# Residue replacements in a minibinder against a DUF1878 protein

The target is a DUF1878 domain-containing protein from Bacillaceae.

Target sequence: MMDELLKRIERLEYYQQLLLEIVNTNDYPFTKLIIQKKLGPEEVLEFQHLCEYMNNKLQEQKAEGLLYFYPLLKEFSDKLNRKLEVKETVESCLQQYLYVELMTEFKKCLLG

Starting binder sequence: SPNLSGKEMAEAIEDAMDLVEALATGDEELFDKVKEKIKKRSKAQKKEIRELALSMLEDKLKEGEVSEKKYEGIKNAIEKLLGDQ

Co-folded model of the target and the binder:
Amino acid sequence: MMDELLKRIERLEYYQQLLLEIVNTNDYPFTKLIIQKKLGPEEVLEFQHLCEYMNNKLQEQKAEGLLYFYPLLKEFSDKLNRKLEVKETVESCLQQYLYVELMTEFKKCLLG
Amino acid sequence: SPNLSGKEMAEAIEDAMDLVEALATGDEELFDKVKEKIKKRSKAQKKEIRELALSMLEDKLKEGEVSEKKYEGIKNAIEKLLGDQ
Repeated sequence: MMDELLKRIERLEYYQQLLLEIVNTNDYPFTKLIIQKKLGPEEVLEFQHLCEYMNNKLQEQKAEGLLYFYPLLKEFSDKLNRKLEVKETVESCLQQYLYVELMTEFKKCLLG
Repeated sequence: SPNLSGKEMAEAIEDAMDLVEALATGDEELFDKVKEKIKKRSKAQKKEIRELALSMLEDKLKEGEVSEKKYEGIKNAIEKLLGDQ
């Protein structure tokens, strides 16, 4: 029945809220962001592919001797899932040690 | 600091890049165009444009792409356009 499926979904959402209240550390800030912004598995995979693609471009540009990465940050920002905000995503990735070299360069652009 | 969406940040970066280029090269047409785009941006975006433009200008000074005199002139123009946003 549709009614039983809806009840199951409501129960799972309630458990999710309780689990978020239990998590009181900043060890997993990007994972917490995924949950809070309600990204699904496909959206997370797309984000991972974006970061891998951007990291490859970063390595190519560094090998060419470039030191100016604002255009790379612009491309990342333009392609970022609309549920996510740029500064929050960069910082949460760094705090969880995800894509550290890439996000370090983006943070430099954002901080000057 | 404001959290901008990806689209809002991409627009802010483009505007900041255009602004610095226009001021550094004396391109009056580009300056007029970017000034009109900036007028349409949100308060949060204008703050970000200012911060990005100043950061880009600092990088140009450190890399020797602008003189100290030109740096001060461009900085003053950025502040006049975007100060107190």

All structures and binding outcomes described here are computed, not measured.

## 1. Variant A10Q

Checked in silico, A10Q looks like a large downgrade from the starting design, which serves as the initial reference. Ala10, in binder helix 1, rests against target Asp78, whereas the glutamine variant cannot be placed reliably on the target. The longer side chain may not fit where the two helices meet.

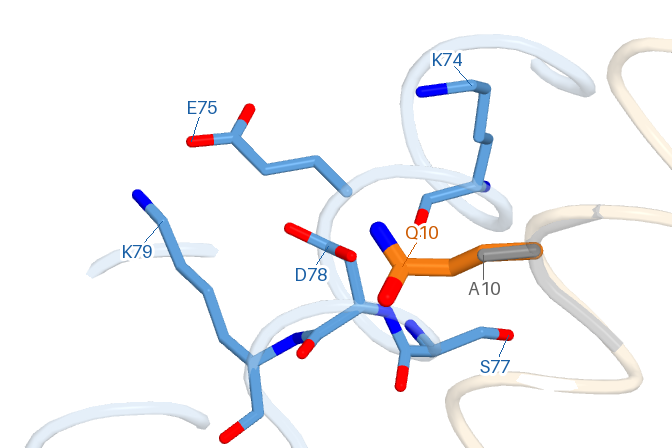
A10Q overlaid on the reference pose near target Ser77 and Asp78, with the old side chain gray, the new one orange and target residues blue. Dashes in these pictures mark polar contacts in a single prediction; only those that persist from model to model count as bonds in the text.

## 2. Variant S55N

For the binder carrying S55N, predicted association with the target is favored over the reference. Ser55, in binder helix 3, hydrogen-bonds to target Tyr70. Asparagine instead bonds to the backbone of target Cys109 and lies against Gly112, suggesting that its longer amide usefully secures the target's C-terminal end. S55N is carried forward.

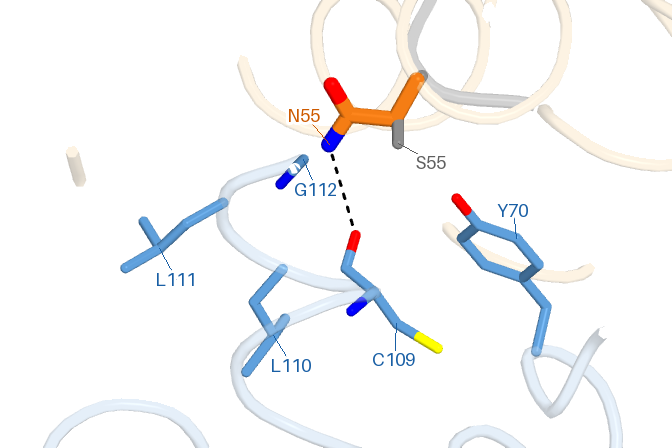
S55N with target Tyr70, Cys109 and Gly112.

## 3. Variant A10S

Carrying A10S, the binder is expected to attach far less firmly than the reference. The methyl group of binder Ala10 now meets target Ser77 and Asp78, and serine leaves no dependable binding geometry. Since both a small and a large polar residue fare badly, polarity may matter here as well as size.

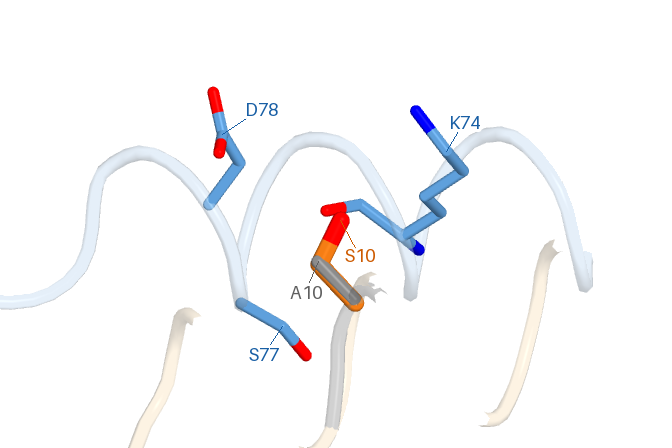
A10S overlaid on the reference pose near target Lys74, Ser77 and Asp78.

## 4. Variant E65K

According to the prediction, E65K makes the binder much worse at holding the target. Glu65 lies in a binder loop with no persistent target contact, yet the lysine variant has no well-defined bound position. The replacement reverses a charge, but the contacts do not explain the loss.

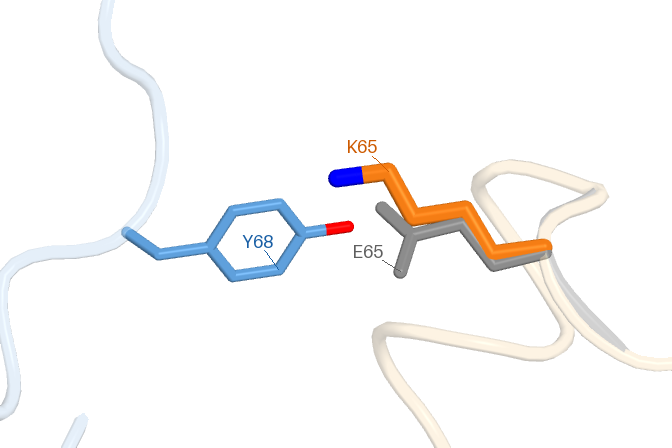
E65K overlaid on the reference pose near target Tyr68.

## 5. Variant E14D

E14D yields a binder predicted to grip the target far more firmly than the reference. Glu14, in binder helix 1, leans against target Lys74; aspartate keeps that contact and adds a salt bridge. Shortening the side chain by one methylene apparently positions the carboxylate better for the lysine's positive charge. Binder Glu63 also gains a hydrogen bond to target Tyr68. The reference now carries S55N and E14D.

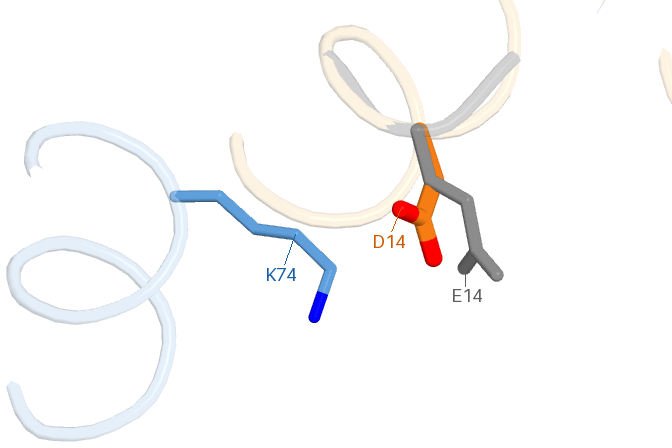
E14D with target Lys74.

## 6. Variant M9L

In silico, M9L looks like a downgrade. Met9, in binder helix 1, nestles among target Ser77, Val86, Lys87 and Leu110, while leucine misses Lys87. Binder Ser1, Asn3 and Leu4 lose their respective hydrogen bonds to target Lys87 and the backbones of Glu88 and Val86. Binder Asn3 gains a hydrogen bond to target Glu85, and binder Lys7 a salt bridge to target Asp78. Branched leucine may shift the binder's N-terminal loop at a cost these gains cannot offset.

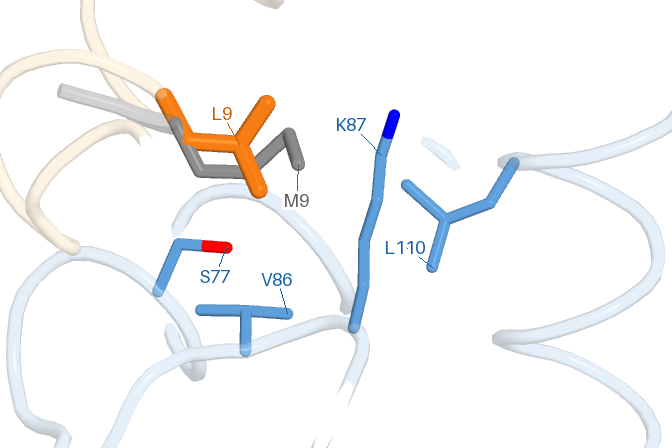
M9L with target Ser77, Val86, Lys87 and Leu110.

## 7. Variant L52F

With L52F, computed association is strongly disfavored relative to the reference. Leu52, in binder helix 3, contacts target Tyr70, and phenylalanine additionally reaches Leu73 and Leu110. However, the hydrogen bonds from binder Ser1, Asn3 and Leu4 disappear. The bulky ring plausibly gains local packing by disturbing the fit elsewhere.

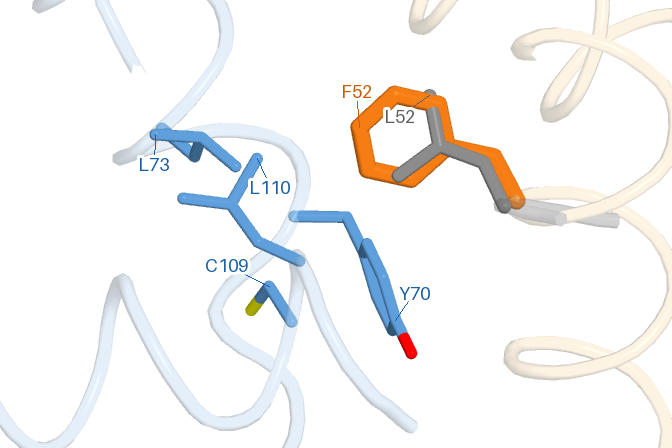
L52F with target Tyr70, Leu73 and Leu110.

## 8. Variant N55K

Carrying N55K, the binder is predicted to attach less firmly. Lysine gives up the contacts of binder Asn55 with target Cys109 and Gly112 and hydrogen-bonds to target Tyr70, as the original serine does. Both comparisons suggest that the target's C-terminal backbone is the more valuable partner for this position.

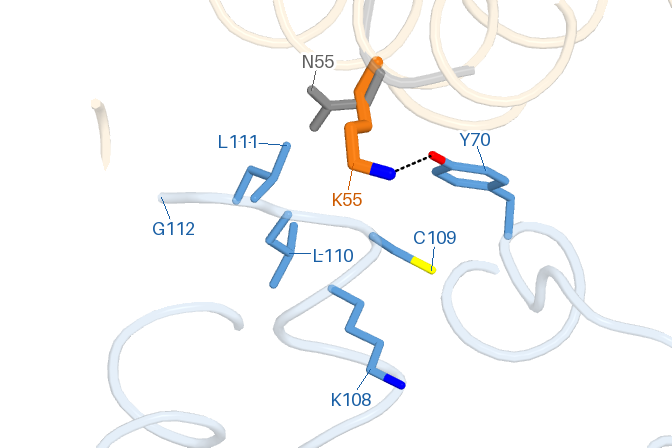
N55K with target Tyr70, Cys109 and Gly112.

## 9. Variant L4H

By the prediction, L4H leaves the binder far worse at holding the target. Leu4, in the binder's N-terminal loop, forms a main-chain hydrogen bond with target Val86, but histidine keeps no lasting contact. Binder Ser1 and Glu51 also release target Lys87, and binder Ala10 leaves target Ser77. The leucine side chain probably helps hold the backbone in position to pair.

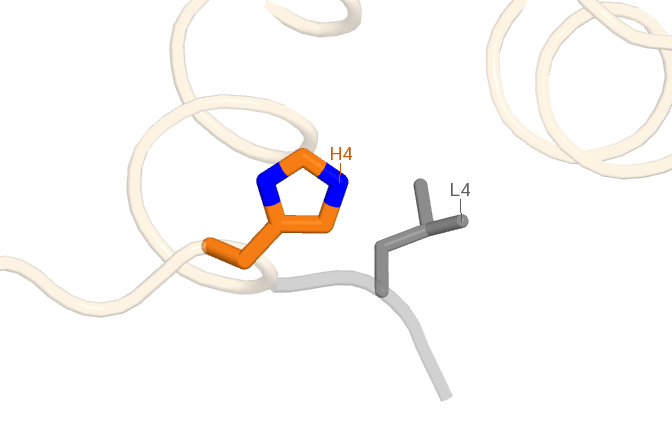
L4H, with the reference binder overlaid on the variant's pose.

## 10. Variant E48S

E48S yields a binder whose modelled grip is about as firm as that of the reference, which is retained. Glu48, in binder helix 3, forms a salt bridge with target Lys87; serine makes no stable contact. Binder Glu51 and Met9 also lose Lys87, and binder Ala10 loses target Ser77, while binder Asn3 gains packing against target Glu88. The salt bridges to Lys87 thus appear to contribute little.

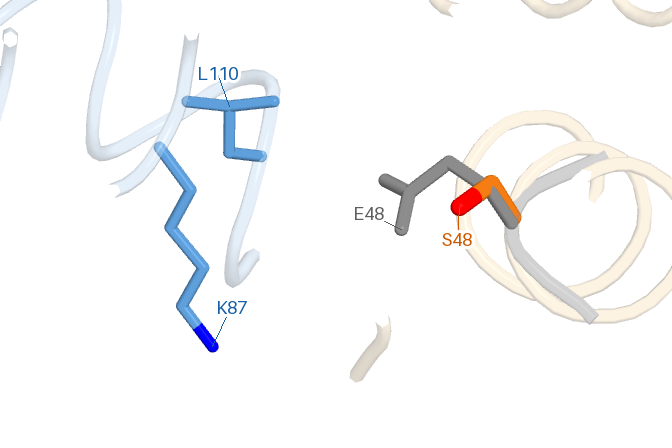
E48S with target Lys87 and Leu110.

## 11. Variant K62R

Evaluated in silico, K62R looks neutral and is not adopted. Lys62, in binder helix 3, only grazes target Tyr68, and arginine keeps the charge without finding a regular partner. Binder Ala10 loses target Ser77, and binder Glu63 its hydrogen bond to Tyr68, implying that neither interaction is essential.

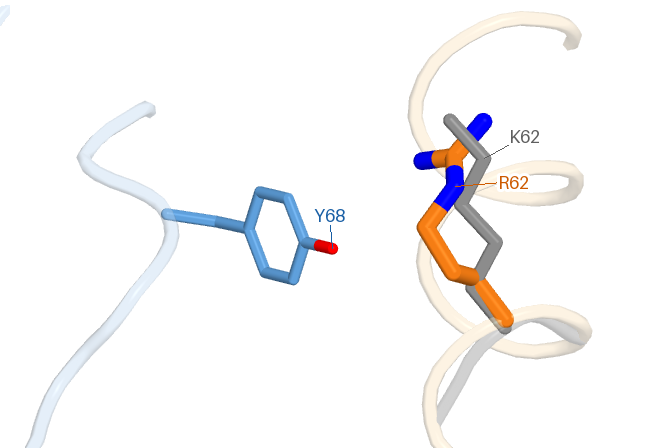
K62R with target Tyr68.

## 12. Variant S5M

For the binder carrying S5M, predicted association is heavily disfavored. Ser5, in the binder's N-terminal loop, brushes target Leu84, Glu85 and Val86, and no credible complex emerges with methionine. A long side chain may crowd this close approach or alter the loop's shape.

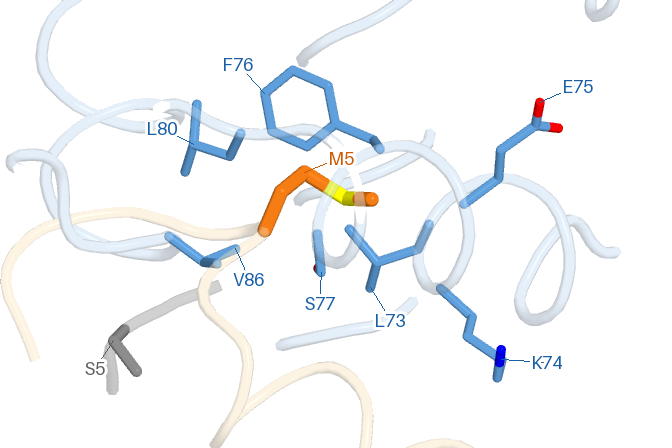
S5M overlaid on the reference pose near target Ser77, Leu80 and Val86.

## 13. Variant N3S

Carrying N3S, the binder is expected to attach with about equal firmness, so the reference stands. Binder loop residue Asn3 lies against target Glu85 and hydrogen-bonds to the Glu88 backbone. Serine keeps the packing and bonds to Glu85 instead, apparently an even exchange between small polar residues.

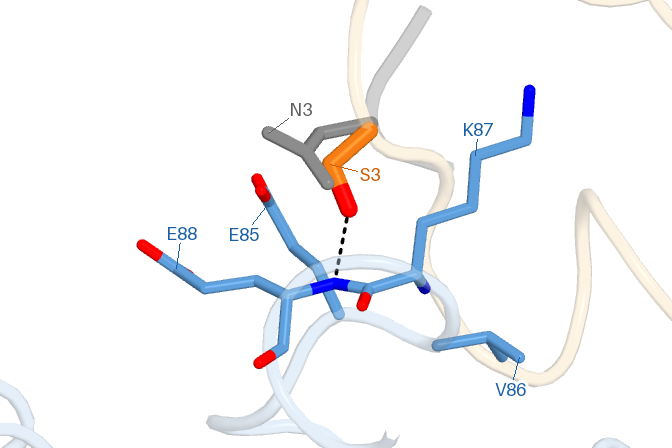
N3S with target Glu85 through Glu88.

## 14. Variant D14N

According to the calculation, D14N makes the binder much poorer at holding the target. Asparagine resembles binder Asp14 in size but lacks the charge for its salt bridge to target Lys74, and the variant's placement is uncertain. Together with the glutamate comparison, this suggests that both charge and short reach matter.

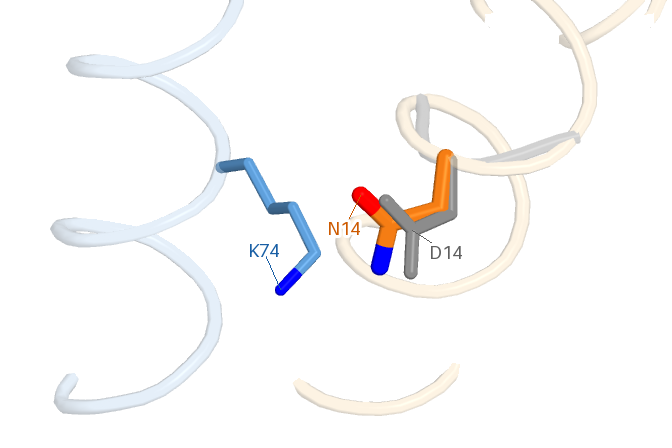
D14N overlaid on the reference pose near target Lys74.

## 15. Variant G6V

G6V gives a binder predicted to grip far less firmly. Gly6, in binder helix 1, skims target Ser77, Asp78, Leu84 and Val86, whereas valine meets Leu80 and Arg82. Binder Asn3 and Leu4 lose their bonds to the target backbone, and binder Met9 loses target Ser77. Glycine likely permits a closeness that valine obstructs.

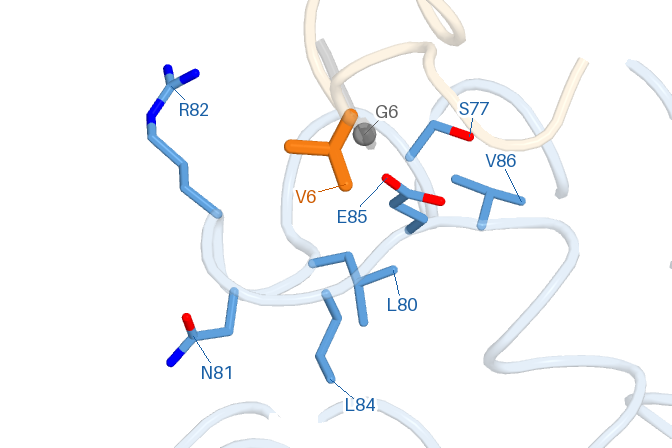
G6V with target Ser77, Leu80, Arg82 and Val86.

## 16. Variant I13N

Checked computationally, I13N looks like a major downgrade. Ile13, in binder helix 1, sits against target Tyr70, Leu73 and Lys74, and asparagine produces no trustworthy bound arrangement. A polar amide is presumably a poor match for the ring and hydrocarbon chains of this patch.

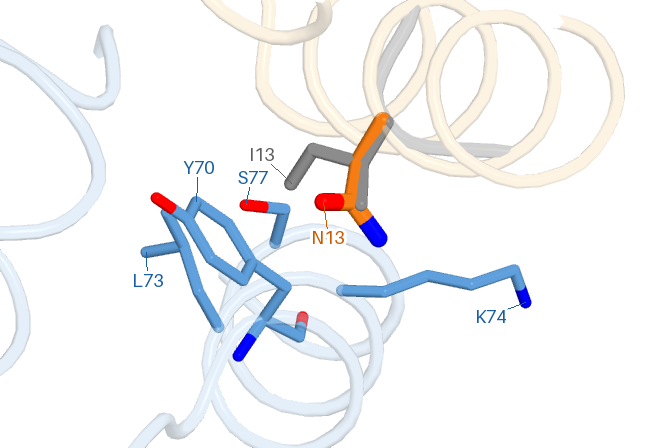
I13N overlaid on the reference pose near target Tyr70, Leu73 and Lys74.

## 17. Variant M9Y

With M9Y, modelled association is strongly disfavored relative to the reference. Tyrosine touches the same target residues as binder Met9, and binder Lys7 gains a salt bridge to target Asp78. As with leucine, however, binder Asn3 and Leu4 lose their bonds to the target backbone. Flexible, unbranched methionine seems to fill this site without displacing the loop.

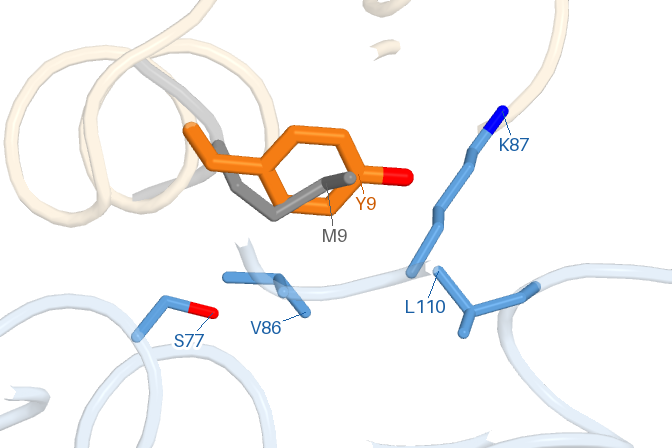
M9Y with target Ser77, Val86, Lys87 and Leu110.

## 18. Variant E63L

Carrying E63L, the binder is predicted to attach about as firmly as the reference, which stays unchanged. Glu63, in binder helix 3, both touches and hydrogen-bonds to target Tyr68. Leucine preserves only the packing, again suggesting that the hydrogen bond is dispensable.

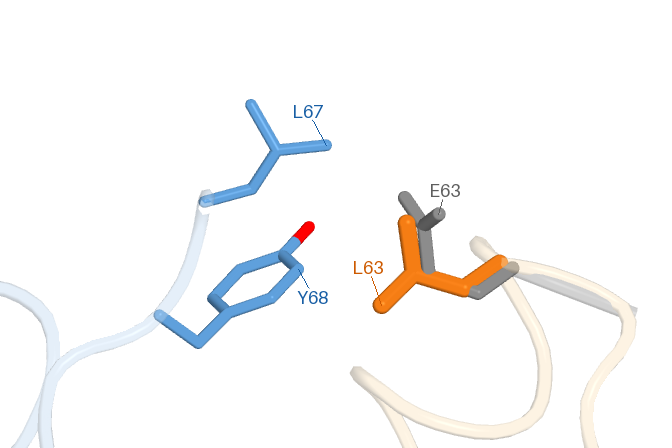
E63L with target Leu67 and Tyr68.

## 19. Variant I13K

According to the prediction, I13K makes the binder far worse at holding the target. The packing of binder Ile13 against target Tyr70, Leu73 and Lys74 gives way to an unresolved binding mode. Like asparagine, lysine probably suits this nonpolar patch poorly, and it may also repel Lys74.

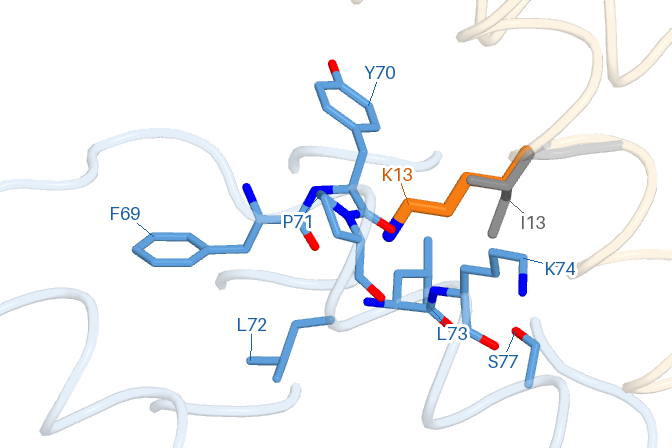
I13K overlaid on the reference pose near target Tyr70, Leu73 and Lys74.

## Final design and interface preferences

The best design carries E14D and S55N and is predicted to bind far better than the starting design.

Final binder sequence: SPNLSGKEMAEAIDDAMDLVEALATGDEELFDKVKEKIKKRSKAQKKEIRELALNMLEDKLKEGEVSEKKYEGIKNAIEKLLGDQ

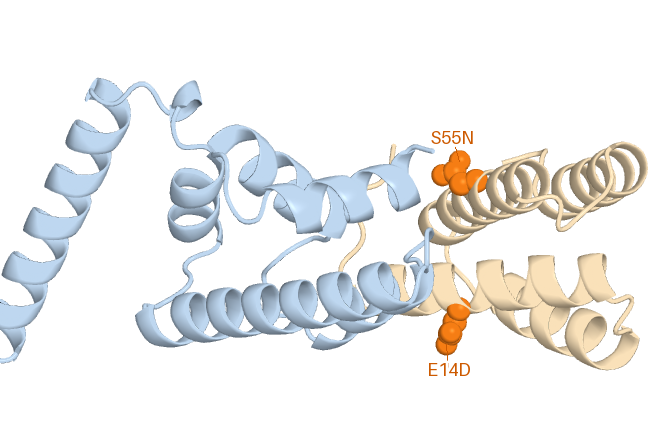
The final complex, with the target pale blue, the binder pale orange and the side chains of binder Asp14 and Asn55 as orange spheres.

The predictions favor a short acidic residue at binder position 14, facing target Lys74, and asparagine at 55, reaching the backbone of target Cys109. They favor nonpolar packing by binder Ile13 and Leu52 around target Tyr70, and by flexible binder Met9 near target Val86 and Leu110. Binder Ser5, Gly6 and Ala10 appear best kept small, with Ala10 also nonpolar. Binder Met17, Met56 and Asp59 contact the target too, but their preferences are untested.

Binder positions 3, 48, 62 and 63 tolerate the replacements tried. The predictions disfavor polar residues at 13, aromatic bulk at 9 or 52, and lysine at 55 or 65. They also favor preserving the backbone pairing of binder Leu4 with target Val86: every variant that loses it fares worse, even when it gains contacts elsewhere.